Student: The target is a DUF4265 domain-containing protein from Micromonosporaceae: MTEPTYVVHSEPAGWPAPLRKAYVSVEHKLPGHVEELWLSDLGEGLARIVCVPFWTDGLARHDVVALDPAGGPIRVHERSGHRVLRVLFTPTAPTGLTEALVPVAEFDGIPHEHWGDRFIVFDIAPSTDPQGLVYSLDKLKAEGHLFWEWGD

The starting minibinder is: SEEEERELERAKEAFRATVDRQKEIVEEAEEDPEGDNEEALEELRELRERAYELAQRIVELGGMDEELIDRHLEMSMDANSFEEKQRRRAQ

Co-folded model of the target and the binder:
Amino acid sequence: MTEPTYVVHSEPAGWPAPLRKAYVSVEHKLPGHVEELWLSDLGEGLARIVCVPFWTDGLARHDVVALDPAGGPIRVHERSGHRVLRVLFTPTAPTGLTEALVPVAEFDGIPHEHWGDRFIVFDIAPSTDPQGLVYSLDKLKAEGHLFWEWGD
Amino acid sequence: SEEEERELERAKEAFRATVDRQKEIVEEAEEDPEGDNEEALEELRELRERAYELAQRIVELGGMDEELIDRHLEMSMDANSFEEKQRRRAQ
Repeated sequence: MTEPTYVVHSEPAGWPAPLRKAYVSVEHKLPGHVEELWLSDLGEGLARIVCVPFWTDGLARHDVVALDPAGGPIRVHERSGHRVLRVLFTPTAPTGLTEALVPVAEFDGIPHEHWGDRFIVFDIAPSTDPQGLVYSLDKLKAEGHLFWEWGD
Repeated sequence: SEEEERELERAKEAFRATVDRQKEIVEEAEEDPEGDNEEALEELRELRERAYELAQRIVELGGMDEELIDRHLEMSMDANSFEEKQRRRAQ
């Protein structure tokens, strides 16, 4: 059995240490891959997701998950209402397009994380109207520069 | 082995054909956005299941590479976006 390839996040700042990790198979998107998610303990077998999931479906930042004492899969306990926008730039996209998109999202207060040079996820809070960002994504997709999807 | 190499090549060929067919379905359906796309949605579901099976077999045979991963991701995201638009129309 070959070892899985891990999809990893930089350790989030601003949370009580130590943070813990959960591992979720993302085979449906990336054959042979497992995503490491950062969690902040809440006690009583619960934890908060403190990163923006790249490829794990149905989870978002600030969701509360139940931990399995035996080390089995995490389960959603309470959804935060946050959603994830996944963006993958094509290899032929103009260089610098990623850097142009980020300021648009930052103007609306939308946090992001990168995975590699061509993939970004945006953290859409329930109070945030993503229509401007989505309009830009649809335009760039029509020009052949990227693909995008919701992560739920 | 030589047999495993032949199986791998056939699986890669089938995988690429599956992805190409998904692209054709989405492109055709988007040309008629008001149309009834239930047949397209059913075929996309079947093709996605087939692509997943082929991808797993390719990984088992040690042949999954960046090009195949990229093709899988791009078309999976495009198909998901189309399916989400169809679900919203049905509401």

Tutor: Every structure and binding outcome here is predicted, and none is measured.

Student: The first step swaps Tyr52→Trp/Glu74→Asp in the binder. What happens?

Tutor: It is expected to be a much weaker binder. Originally, Tyr52 in helix 2 rests against the target's Glu27 and His28, and Glu74 in helix 3 against its Phe147. The variant has no reliable docking, so either the bulkier ring or the shorter acid could be responsible.

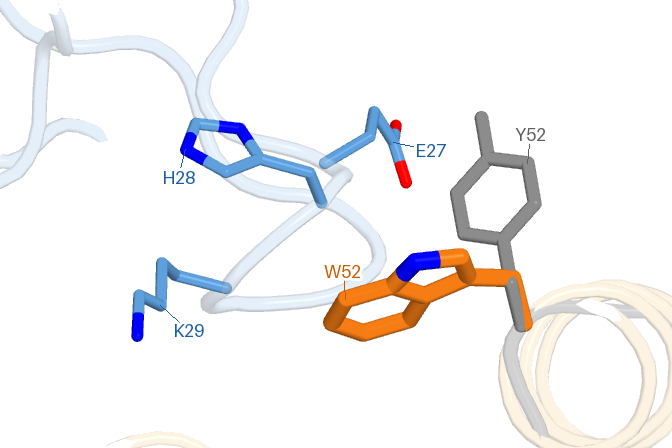
Tyr52→Trp overlaid on the earlier pose near target Glu27, His28 and Lys29, with the old side chain gray, the new orange and the target's residues blue. Only one of the repeated predictions is pictured each time, with dashes for its possible hydrogen bonds; the text counts only contacts that most of the models share.

Student: And Ala55→Phe/Met77→Asp?

Tutor: This ranks far worse, with no convincing complex. Binder Ala55 lay against target Pro31, and Met77 against strand residues including Leu88, Phe147 and Trp148. Burying a charge on that greasy patch is probably costly, though Phe55 may also crowd the proline.

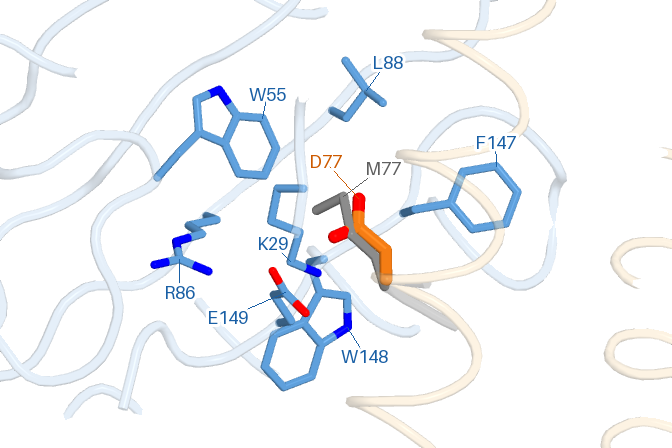
Met77→Asp overlaid on the earlier pose, by target Leu88, Phe147 and Trp148.

Student: What about Val59→Tyr/Met77→Ile?

Tutor: The pair is predicted to boost binding and becomes the running best. Tyr59, in helix 2, keeps valine's contact with target Pro31 and reaches Gly32. Ile77 stays on the hydrophobic patch, trading target Arg86 and Val87 for Trp55. Both plausibly fit better, despite some lost packing on target Glu27 and Pro31 elsewhere, but the credit can't be divided.

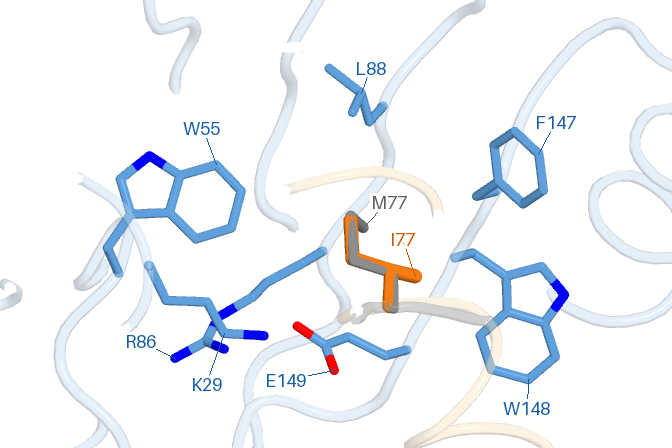
Met77→Ile among target Trp55, Leu88, Phe147 and Trp148.

Student: What does Lys23→Phe do to that design?

Tutor: It is predicted to be strongly deleterious. Lys23, in the binder's helix 1, had no persistent contact with the target, yet the variant no longer docks reliably. The contacts don't explain why.

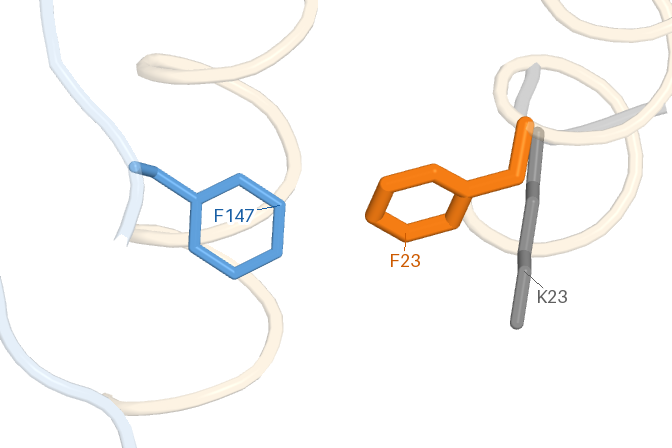
Lys23→Phe overlaid on the earlier pose near target Phe147.

Student: How does Asn80→Tyr fare?

Tutor: Far worse in the ranking. Asn80, in helix 3, hydrogen-bonded to target Glu149. With tyrosine, the binder sits differently, and the ring meets target Gly96, Leu97 and Glu99. The small amide may help hold the original orientation.

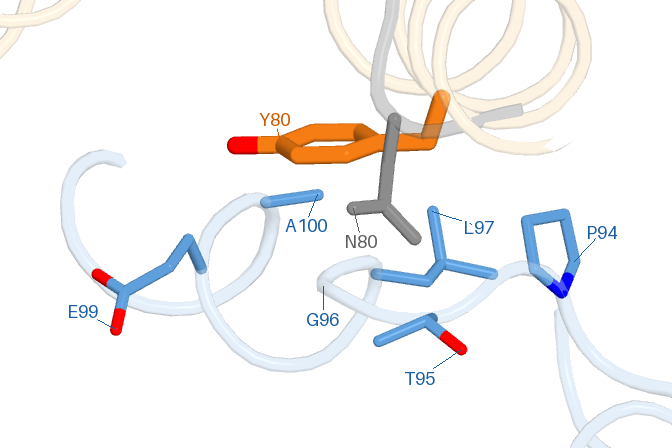
Asn80→Tyr near target Gly96, Leu97 and Glu99, with the old binder overlaid on the new pose.

Student: And Glu74→Asp/Asn80→Ser?

Tutor: Predicted binding is greatly diminished, and the binder shifts again. Asp74 leaves target Phe147 for a salt bridge with Lys139, while Ser80 leaves Glu149 to hydrogen-bond with the backbone of Gly96 and Leu97. Both replacements for Asn80 accompany a move, suggesting its bond matters, although Asp74 may contribute here.

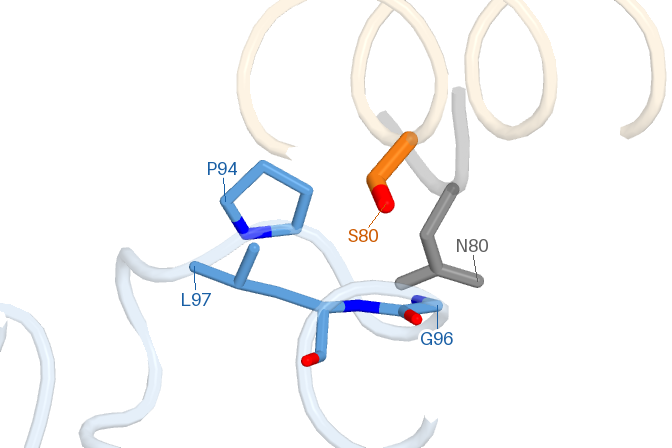
Asn80→Ser near target Gly96 and Leu97, with the old binder overlaid on the new pose.

Student: Next is Leu73→Tyr/Glu74→Ala.

Tutor: That is expected to be a far weaker binder, with uncertain placement. Leu73, in helix 3, nestled against target Lys29, Leu30 and Trp55, where tyrosine may be too large. Alanine also removes most of the side chain that met target Phe147.

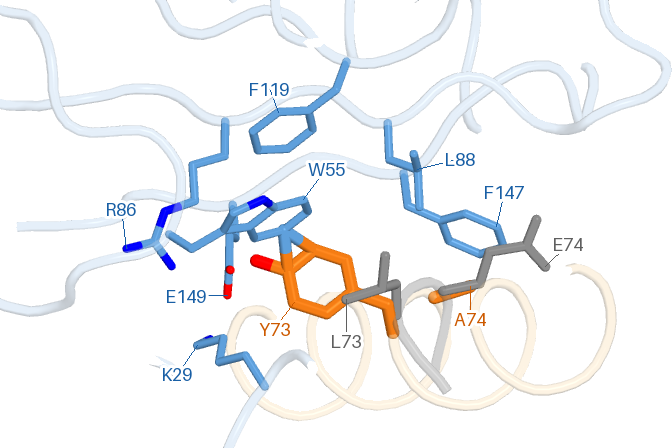
Leu73→Tyr/Glu74→Ala near target Lys29, Trp55 and Phe147.

Student: What comes of Tyr59→Ser/Glu84→Gln?

Tutor: It ranks worse. Ser59 only grazes target Pro31, where tyrosine covered both Pro31 and Gly32. Gln84 turns a marginal contact with target Trp150 into packing and a backbone hydrogen bond, and binder Ser81 gains a bond to the target's Trp148 backbone. Those gains apparently don't repay the lost ring.

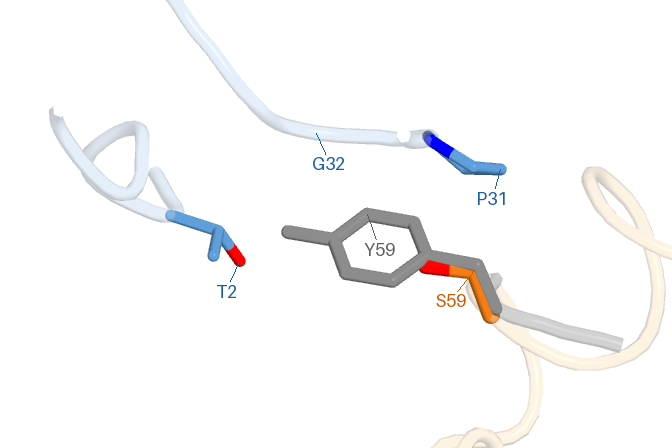
Tyr59→Ser beside target Thr2, Pro31 and Gly32.

Student: And Tyr52→Leu?

Tutor: This swap is predicted to be beneficial, giving a new running best. Leucine lies against target His28 just as tyrosine did. No new contact explains the gain, though a compact side chain may simply fit more easily.

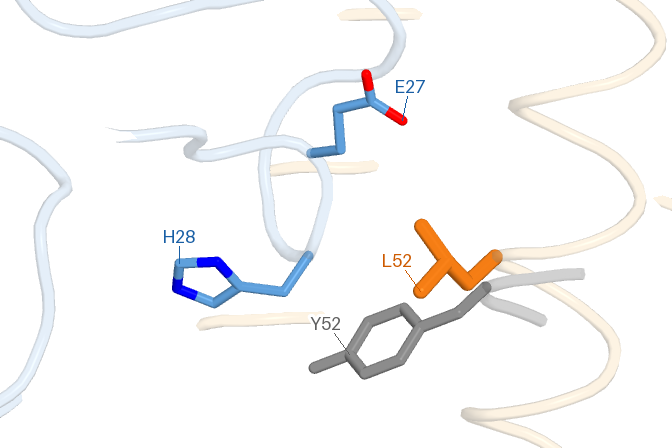
Tyr52→Leu beside target Glu27 and His28.

Student: From there, what about Tyr59→Ile?

Tutor: It is expected to be a weaker binder. In this design tyrosine spans target Thr2, Pro31 and Gly32, whereas isoleucine reaches only Pro31. Binder His72 also switches its hydrogen bond from the target's Lys29 backbone to that of His28. As with serine, the ring's reach seems to be missed.

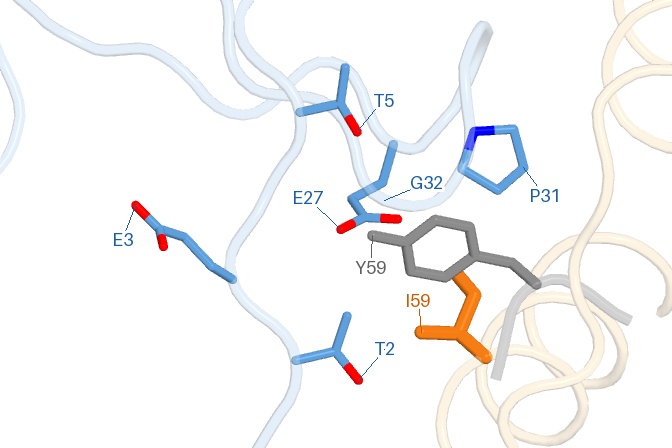
Tyr59→Ile beside target Thr2, Pro31 and Gly32.

Student: What happens with Gln22→Val/Lys23→Phe?

Tutor: The variant ranks better and takes over as the running best. Neither helix 1 position had a lasting target contact, and Val22 still has none. Phe23, however, now meets target Phe147, a natural aromatic pairing, and binder His72 gains packing against target Lys29. Lys23→Phe alone fared badly earlier, so context matters. Val22 might help seat the helix, but Leu52 is also new since then.

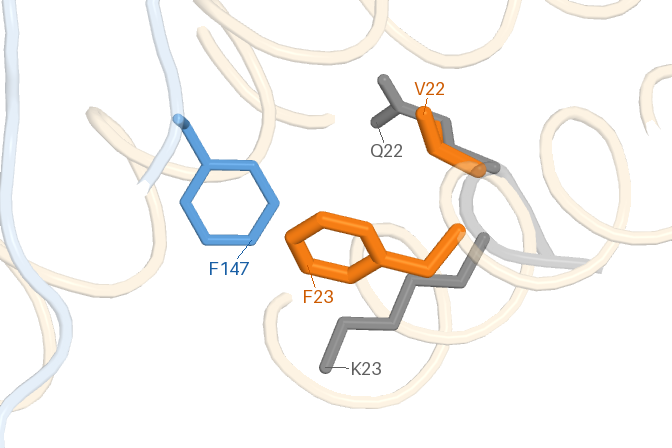
Gln22→Val/Lys23→Phe near target Phe147.

Student: And Asp70→Tyr on top of that?

Tutor: It is predicted to be neutral, so Asp70 stays. This helix 3 aspartate forms a salt bridge with target Arg118. Tyrosine instead leans on Arg118 and Leu88, while binder Glu74 takes up the salt bridge, which may even out the exchange.

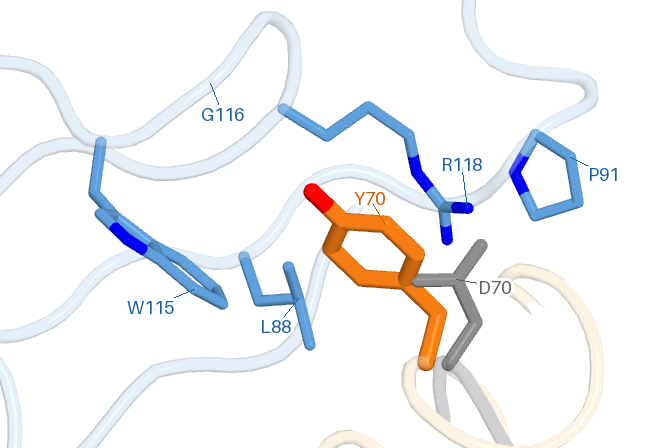
Asp70→Tyr near target Leu88 and Arg118.

Student: How about Ala55→Asp/Ile69→Arg?

Tutor: Together they are predicted to diminish binding sharply. Light contacts become closer ones, Asp55 with target Pro31 and Arg69 with target Leu30, but both put charges against nonpolar side chains. Binder His72 and Leu73 also lose their hold on target Lys29, perhaps because that loop no longer fits snugly.

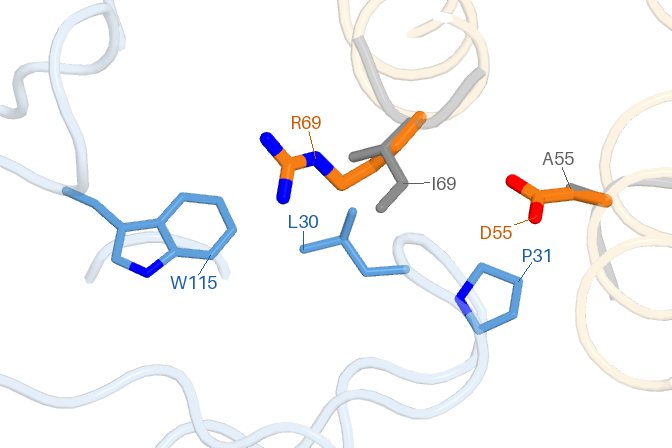
Ala55→Asp/Ile69→Arg by target Leu30 and Pro31.

Student: What about Tyr59→Leu/Ser76→Ala?

Tutor: That step ranks far worse, and no trustworthy pose emerges. It removes both the ring over target Pro31 and Gly32 and the helix 3 hydroxyl that hydrogen-bonds to target Lys29. Either loss could matter.

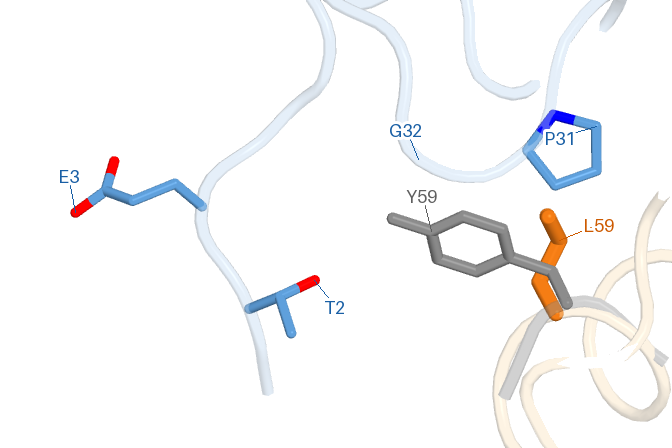
Tyr59→Leu overlaid on the earlier pose by target Pro31 and Gly32.

Student: And Glu74→Tyr/Ser76→Asp?

Tutor: This is expected to be a much weaker binder, again without dependable docking. Glu74 lay against target Phe147, and Ser76 bonded to target Lys29. Aspartate might seem a good partner for lysine, but the space may only suit something smaller and neutral. Tyr74 could equally be at fault.

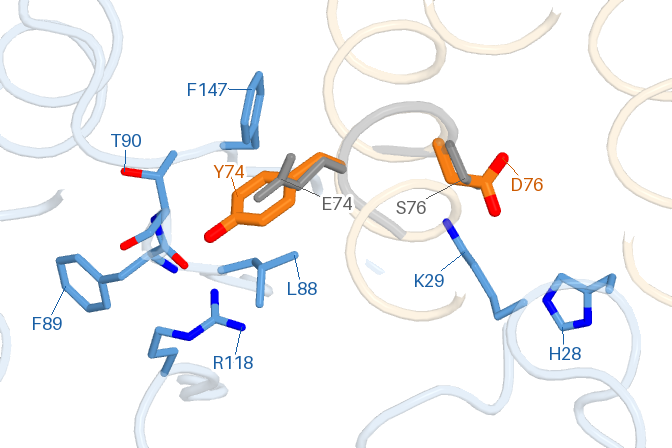
Glu74→Tyr/Ser76→Asp overlaid on the earlier pose near target Lys29 and Phe147.

Student: Which design is best overall?

Tutor: The one carrying Gln22→Val/Lys23→Phe/Tyr52→Leu/Val59→Tyr/Met77→Ile, which ranks far better than the start and has a confidently predicted interface: SEEEERELERAKEAFRATVDRVFEIVEEAEEDPEGDNEEALEELRELRERALELAQRIYELGGMDEELIDRHLEMSIDANSFEEKQRRRAQ

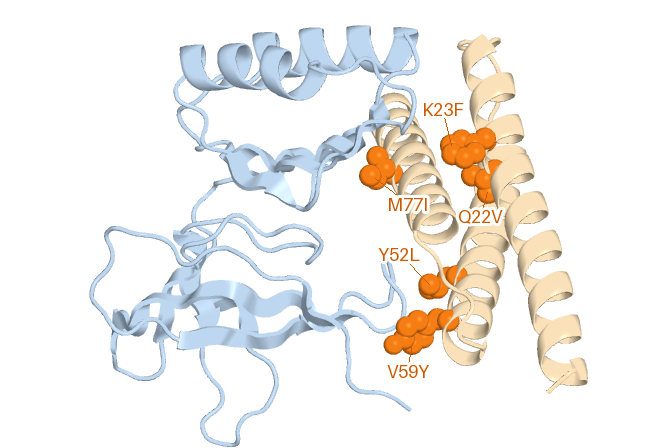
The final complex, with the target pale blue, the binder pale orange and side chains that differ from the start as orange spheres.

Student: So what does this target want from a binder?

Tutor: The predictions favor a hydrophobic center on binder helix 3, with Leu73 against target Leu30 and Trp55, and Ile77 against Trp55, Leu88, Phe147 and Trp148. Phe23 adds to the packing on target Phe147, though it helps only in a design that also has Val22 and Leu52. Along the target's His28 to Gly32 loop, they favor a compact leucine at binder position 52 and tyrosine's broad ring at 59.

Polar contacts surround that center: binder His72 and Ser76 with target Lys29, Asn80 with Glu149, Asp78 with Lys141, and Asp70 with Arg118, although position 70 also accepts tyrosine.

The predictions disfavor replacing Asn80 or shrinking Tyr59. On the less certain evidence of paired swaps, they also disfavor charges at binder positions 55, 69 and 77, extra bulk at 73, and changes to Glu74 or Ser76.